The target is an acyl-CoA thioesterase domain-containing protein from Henriciella sp., possibly just one domain of it: MTKDAGLTDSLPDLQIKAPGDAVAKLPEGADESVLSALIIRAMQAHADSLAEARQARTVSVSLDMTGKPFAGGEVSLRSKVDRQTRTIIFMGGELCVQGDVIQKATAIFRLTEAG

The starting antibody Fv has a heavy chain (HC) and a light chain (LC), each numbered sequentially: VH: QVQLQQSGAELVKPGASVKLSCTPSGFKPKSIVIQWVKQRPEQGLEWIGRIYIQYNDEKYDPKFQGKATITADTSSNTAYLQLSSLTSEDTAVYYCASVDDSGYDDGDLGYWGQGTTVTVSS VL: DIEMTQSPSSLGVSVGEKVTMSCKSSQNLRNEYDGEIGLAWYQQKPGQSPKLLIYWADTRASGVPDRFTGTGSGTDFTLTISSVKAEDLAVYYCQQAFSGVATFGAGTKLELK

Modelled complex:
């Protein structure tokens, strides 16, 4: 999601309120790639909180746009575990702007030993 | 000590509804999944469904859709199974169960409640 | 839908005898993402709740005696009790934990002669 030159240009900071519950502020002019980056990062943070001493590595992500319009402002990102095995997390997520669901996601993470 | 405490036995009439409870204790405060299992007298185990209490997110076996309603109260950390339009086929022991804290799969039912007997009689 | 077939439905045994019982699934239970096998075995003694014996097809749960051994892969699974004790009188259920919808077999009842 980053360009050359070591900058993550215009990606909003995520504020993690609790596992599976994050917010961010969309910059004016943000597009779908910004939304996609936010929900992927939010789900990664949720998966990381479940990994404890292990590492949560992305296996797949699927994103569906609802087609609703959106503008800058506060974004709510919520995620939940749909199923978990010892080494696999199946996760669902939603991105909302002003009460409207703008994007839905599913992700699969593998938990691997870090050392 | 990890426990799943279930509500007491129920004697009910056909056509009524009943609501059973399952309260975990001693679990880590993170996500708790509760599975519901039916066992009729002298019969095998039938999975009804499960709920992730933290998310109030439930899933059912298709056979139990319309019969069973699984809910949770996150403030009391309690899962519920409601059975509607009771018939003699609903006479059974109803168990709640959950995955072991050691990180097994969510479907590997390491902890079981004591069971709640529901008897439907005219 | 995954079907779980257990055989035999009942089995009469003597104390000290080695016994095996079978569980077959209608499809492969191997998780493609981690390679683990979503198959568990449970023991239920009369009047008691079920007790998890084996998960991942071959891994004993905590506190389960080593006379209980699970084996198998793919669709064919076996529970073996190497030397039956009187306390092993129970019904044994297999269960798939592969699909997020748990499915139990009909059970194998172990009885002493």

Every structure and outcome here is a computed prediction, with no laboratory measurement behind it.

In the starting design, HC Tyr52 grazes target Val81, Arg83 and Gln84, while HC Asp106 packs against Gln84 and hydrogen-bonds to its backbone. Would one expect HC Y52S with HC D106H to bind less well? Yes, weaker binding is predicted. The mutant has no reliable placement on the target. Losing the aromatic ring or the aspartate's hydrogen bond could each be responsible.

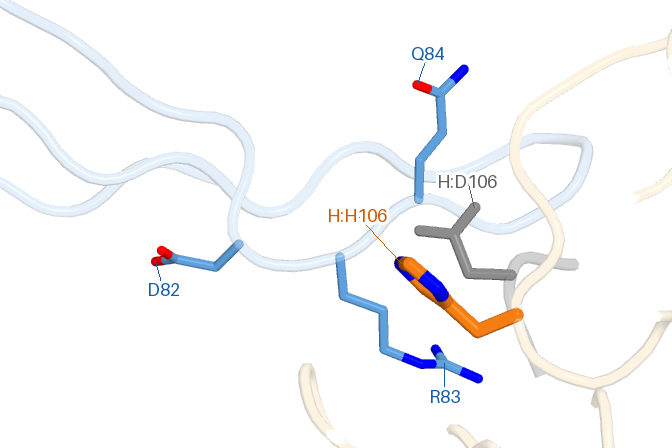
HC D106H beside target Asp82, Arg83 and Gln84, with the old side chain gray, the new one orange and target residues blue. The close-ups each come from a single predicted structure, whose polar contacts are dashed; the text follows the consensus of the predictions, so the two can differ.

What comes of HC S31N, at a CDR-H1 serine with no stable target contact? No meaningful shift is predicted. The longer asparagine reaches target Leu50, but that packing alone seems to add little, so the starting design stays.

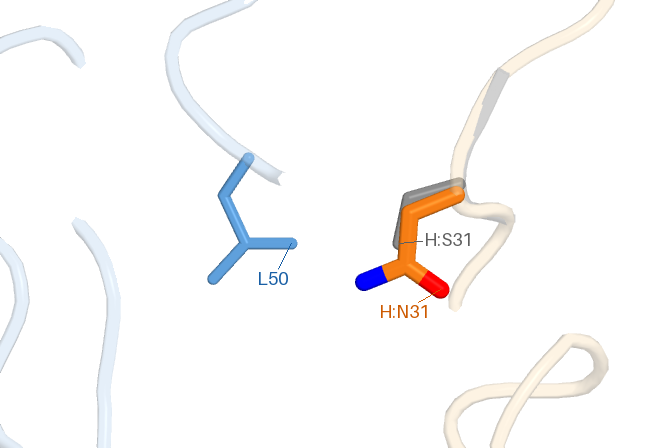
HC S31N near target Leu50, with the old binder overlaid on the new pose.

HC Asp101 in CDR-H3, like HC Ser31, makes no lasting contact. How does HC S31N with HC D101L compare with the starting design? It far outperforms it in predicted binding and becomes the current lead. HC Asn31 and HC Lys30 form backbone hydrogen bonds to target Glu52, HC Tyr52 packs against target Leu50, and HC Tyr55 bonds to target Ser49, though LC Ala97 loses its bond to target Arg83. Since S31N alone was neutral, D101L appears to make the difference, at least in this pairing. The leucine only brushes target Arg54, Gln84 and Arg86, so it may work by helping the loops settle.

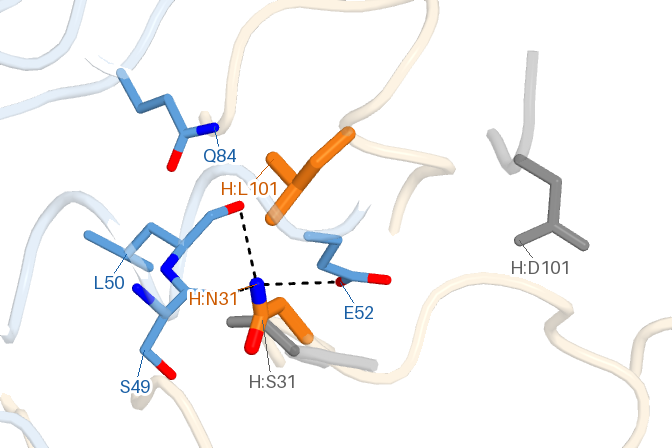
HC D101L and HC S31N with target Ser49, Leu50, Glu52 and Gln84, the old binder overlaid on the new pose.

HC Leu101 has only those light contacts, and HC Tyr104 skims target Thr85 and Arg86. Does HC L101A with HC Y104L do anything to binding? Yes, it weakens predicted binding greatly. Neither new residue holds a contact, and the bonds to target Glu52 and HC Tyr52's packing on target Leu50 disappear. Alanine may be too small to support the neighboring loops, though this mutant cannot separate the two replacements.

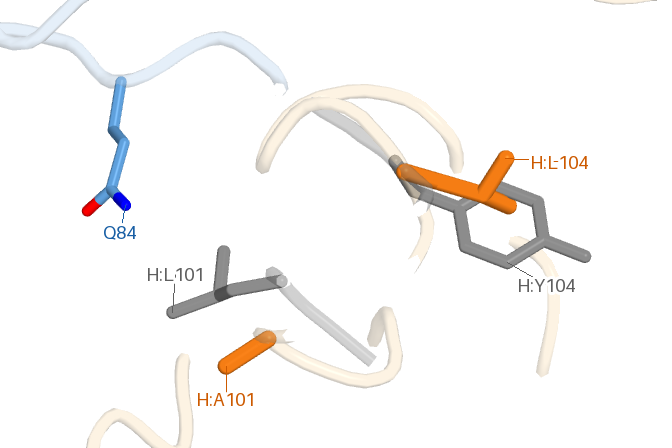
HC L101A and HC Y104L near target Gln84.

HC Asp57 lies against target Lys80 and bonds to the Val81 backbone, while LC Asn31 lightly touches target Thr85 and Phe90. Should HC D57Y with LC N31Y be avoided? Yes, predicted binding drops steeply, and no dependable pose emerges. Two bulky rings may crowd the interface, and a negative charge beside the lysine is gone.

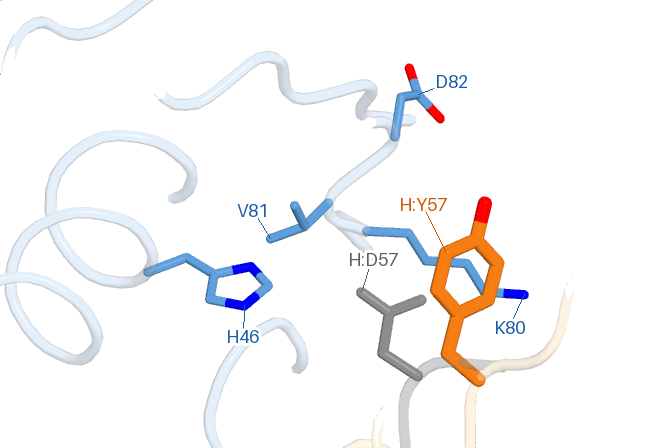
HC D57Y with target His46, Lys80, Val81 and Asp82.

HC Tyr55 rests against target Pro19, His46, Ser49 and Leu50 and bonds to Ser49, whereas HC Glu58 just reaches target Lys80. Does HC Y55I with HC E58A raise, lower or preserve binding? It lowers predicted binding sharply, leaving the pose uncertain. Isoleucine lacks tyrosine's broad face and hydroxyl, a plausible cause, although the lost glutamate may contribute.

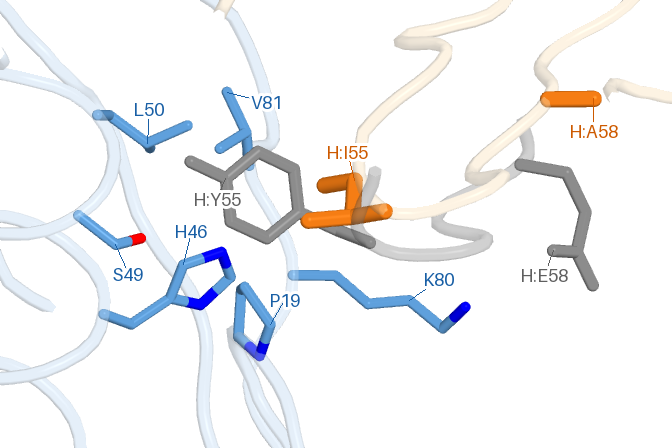
HC Y55I and HC E58A with target Pro19, His46, Ser49, Leu50, Lys80 and Val81.

Would one anticipate weaker binding from HC Y55D alone, replacing that same ring on the target's helix? Yes, a clear decline is predicted. Aspartate bonds to target His46 but gives up the packing, and HC Asn31 and HC Tyr52 lose their holds on target Glu52 and Leu50. One polar contact apparently cannot replace the ring.

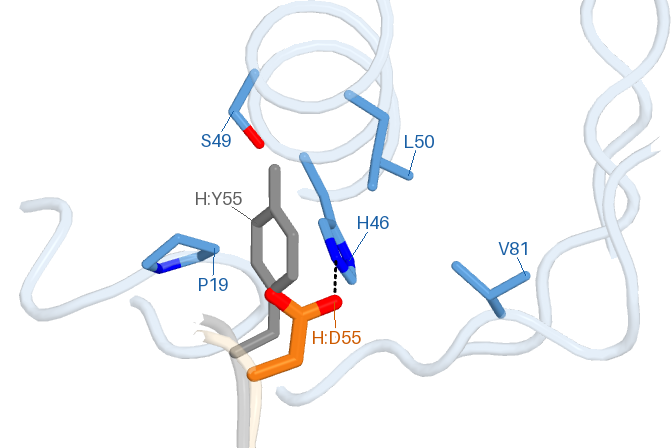
HC Y55D with target Pro19, His46, Ser49, Leu50 and Val81.

HC Asn31 bonds through its backbone to target Glu52, and LC Asp34 bonds to target Thr85 and packs against Ile88. What is the outcome of HC N31M with LC D34S? A large reduction is predicted, with no trustworthy pose. Methionine lacks the polar amide and serine has less reach than aspartate, so either could be at fault.

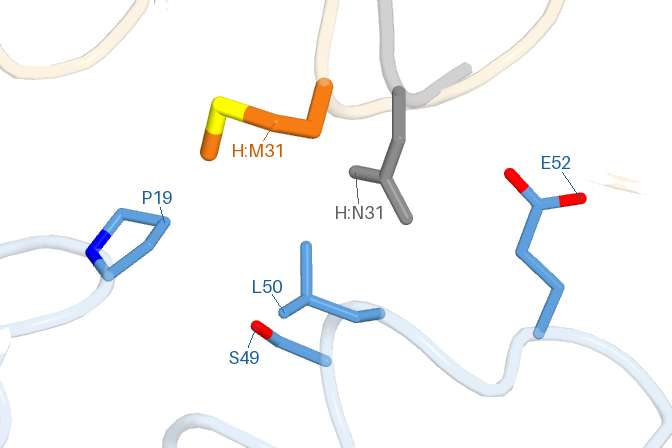
HC N31M with target Pro19, Ser49, Leu50 and Glu52.

HC Asp105 packs against target Thr85 and bonds to the Arg86 backbone. How does HC D105S compare with the current lead? It comes out ahead in predicted affinity and is carried forward. Serine only grazes target Gln84, Thr85 and Arg86, so the contacts do not explain the gain.

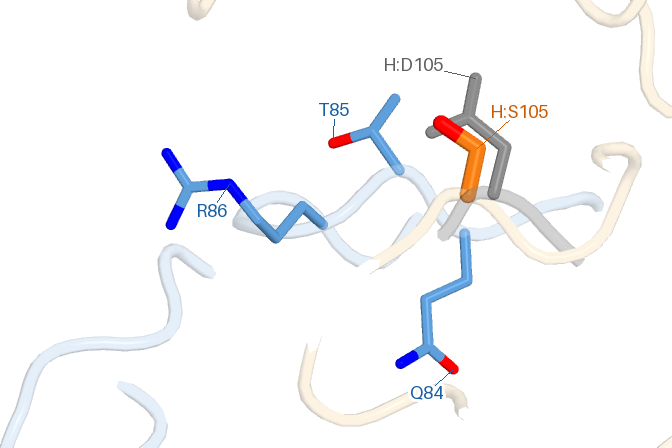
HC D105S with target Gln84, Thr85 and Arg86.

HC Asp57 still engages target Lys80 and Val81, and HC Tyr104 still skims target Thr85 and Arg86. Does HC D57L with HC Y104E affect binding? Yes, predicted binding is much weaker, and the mutant cannot be placed reliably. Leucine is close to aspartate in size but offers neither charge nor a side-chain hydrogen bond, which may matter here. The new glutamate could share the blame.

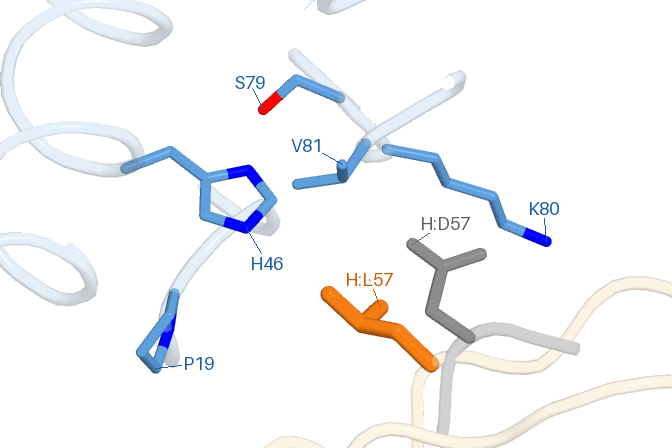
HC D57L with target Pro19, His46, Ser79, Lys80 and Val81.

Should one avoid HC S102R, at a serine that only brushes target Arg54 and Arg86? Not necessarily, as it is predicted to be neutral. Arginine touches the same residues just as lightly, suggesting a tolerant position. HC Asn31 loses some contacts with target Ser49, Leu50 and Glu52 at no evident cost, and the current lead stays.

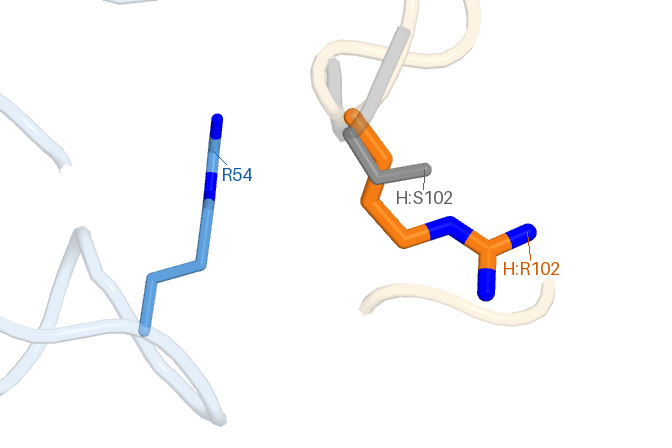
HC S102R near target Arg54.

In the current lead, HC Asn31 bonds to target Glu52 and the backbones of Ser49 and Leu50, and packs against Leu50 and Glu52. Does HC N31G raise, lower or preserve binding? It lowers predicted binding drastically. Glycine keeps no stable contact, HC Lys30 loses target Glu52, and HC Tyr55 loses target His46 and Ser49. Asparagine seems to have become an anchor at the helix end, and glycine may also loosen the loop.

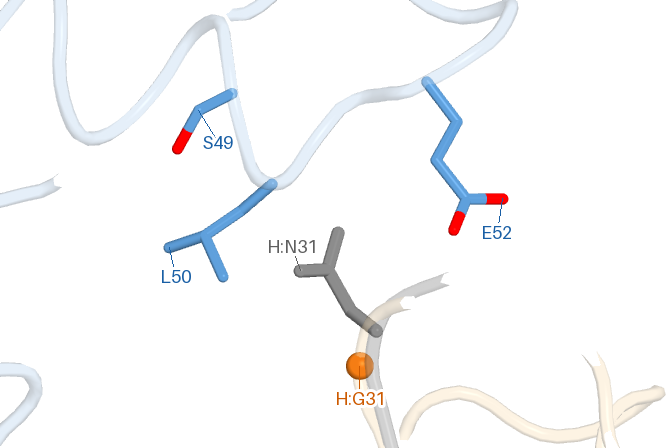
HC N31G with target Ser49, Leu50 and Glu52.

HC Tyr52 now packs against target Leu50 and Val81 and bonds to Gln84, while HC Tyr104 remains at the fringe by target Thr85 and Arg86. Would one expect HC Y52F with HC Y104S to bind less well? Yes, far weaker binding is anticipated. Phenylalanine keeps only Val81, and serine holds no contact. HC Lys30 and HC Asn31 lose contacts around the helix end, though LC Asn31 gains packing on target Phe90. The missing Tyr52 hydroxyl is a likely contributor, but it is not tested alone.

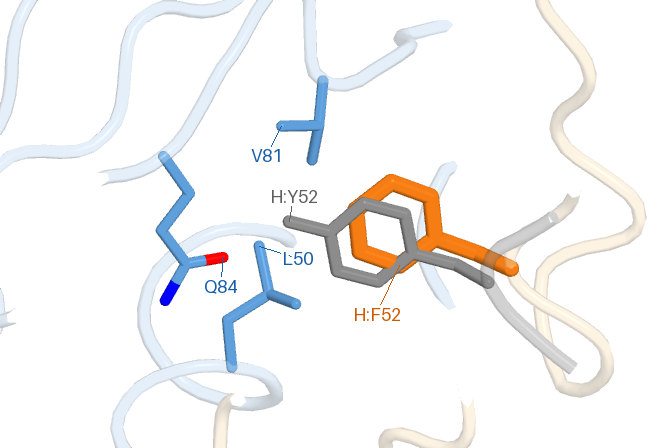
HC Y52F with target Leu50, Val81 and Gln84.

LC Tyr33 covers target Val59, Ile88, Phe90 and Ile108 and makes a backbone bond to Arg110. What comes of LC Y33L? Predicted binding hardly changes, and the replacement is not kept. Leucine retains everything but Val59, so this nonpolar patch seems to need hydrophobic bulk rather than a ring.

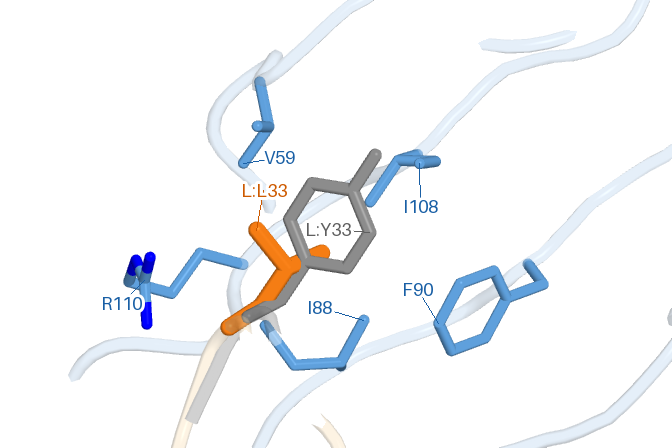
LC Y33L with target Val59, Ile88, Phe90, Ile108 and Arg110.

HC Gln54 has no persistent contact, and LC Gly100 lightly touches target Asp82 and Arg83. How does HC Q54R with LC G100S compare with the current lead? It surpasses it in predicted affinity, and both replacements are kept. The long arginine bonds to target Ser49, and serine packs against target Asp82. HC Lys59 trades a bond to the Asp82 backbone for packing on that residue. Either new contact could account for the gain.

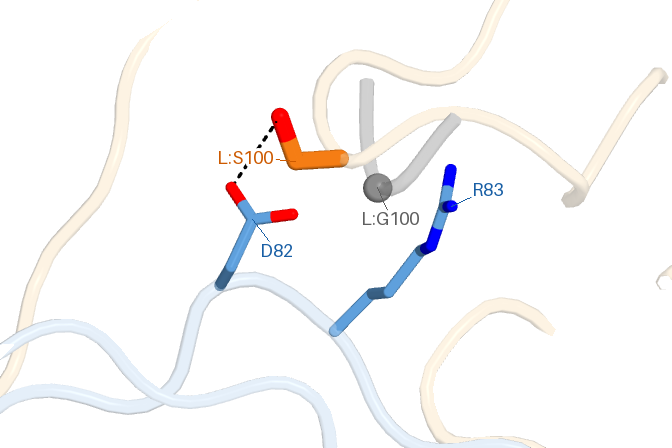
LC G100S with target Asp82 and Arg83.

HC Tyr52 bridges target Leu50, Val81 and Gln84, and HC Leu101 makes a backbone bond to target Arg54. Does HC Y52E with HC L101I do anything to binding? Yes, it weakens predicted binding severely. Glutamate merely grazes Val81 and isoleucine loses contact. HC Lys30 and HC Asn31 shed bonds around the helix end, while LC Asn31 gains packing on target Thr85. A charge probably suits Leu50 and Val81 poorly, and isoleucine's branching near the backbone may reshape CDR-H3.

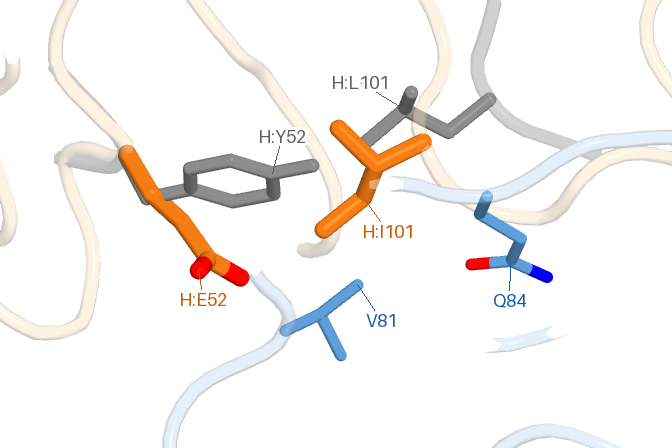
HC Y52E and HC L101I with target Val81 and Gln84, the old binder overlaid on the new pose.

HC Tyr104 skims target Thr85 and Arg86, and LC Phe98 bonds through its backbone to target Arg83. Should HC Y104L with LC F98Y be avoided? Not necessarily, since predicted binding is comparable, though neither is adopted. Leucine still brushes Arg86, and tyrosine keeps the backbone bond. This tolerance points to L101A as the likelier cause of the earlier loss with Y104L.

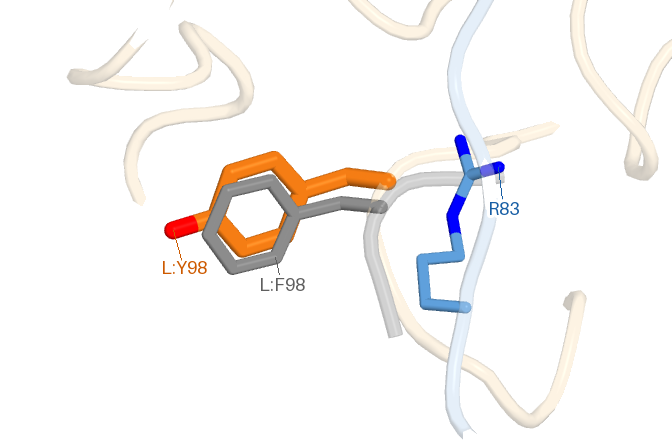
LC F98Y beside target Arg83.

The best design overall carries HC S31N, Q54R, D101L and D105S with LC G100S, and is predicted to bind far better than the start, in a confidently modelled pose: VH: QVQLQQSGAELVKPGASVKLSCTPSGFKPKNIVIQWVKQRPEQGLEWIGRIYIRYNDEKYDPKFQGKATITADTSSNTAYLQLSSLTSEDTAVYYCASVDLSGYSDGDLGYWGQGTTVTVSS VL: DIEMTQSPSSLGVSVGEKVTMSCKSSQNLRNEYDGEIGLAWYQQKPGQSPKLLIYWADTRASGVPDRFTGTGSGTDFTLTISSVKAEDLAVYYCQQAFSSVATFGAGTKLELK

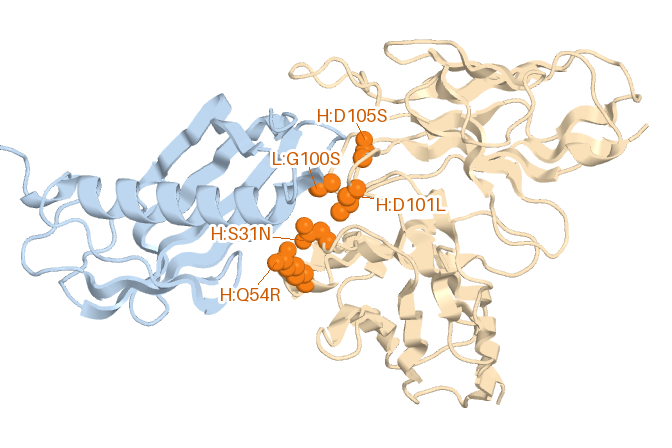
The final complex, with the target pale blue, the binder pale orange and side chains that differ from the start as orange spheres.

For this target, the predictions favor hydrogen bonding and aromatic packing around its helix end, from Ser49 to Glu52. HC Asn31 and HC Tyr55 have the clearest support, and HC Tyr52 links that region to target Val81 and Gln84. Along target Lys80 to Gln84, they favor keeping HC Asp57 and HC Asp106, though both were replaced only in pairs. The target's Ile88, Phe90 and Ile108 patch suits a large hydrophobic side chain at LC 33, either tyrosine or leucine.

In CDR-H3, the predictions prefer leucine at HC 101, alongside HC Asn31, and serine over aspartate at HC 105. They also favor HC Arg54 with LC Ser100, while HC 102 and LC 98 show some tolerance. They argue against glycine at HC 31 and aspartate at HC 55, and more tentatively against replacing HC Tyr52 or HC Leu101, even with close relatives.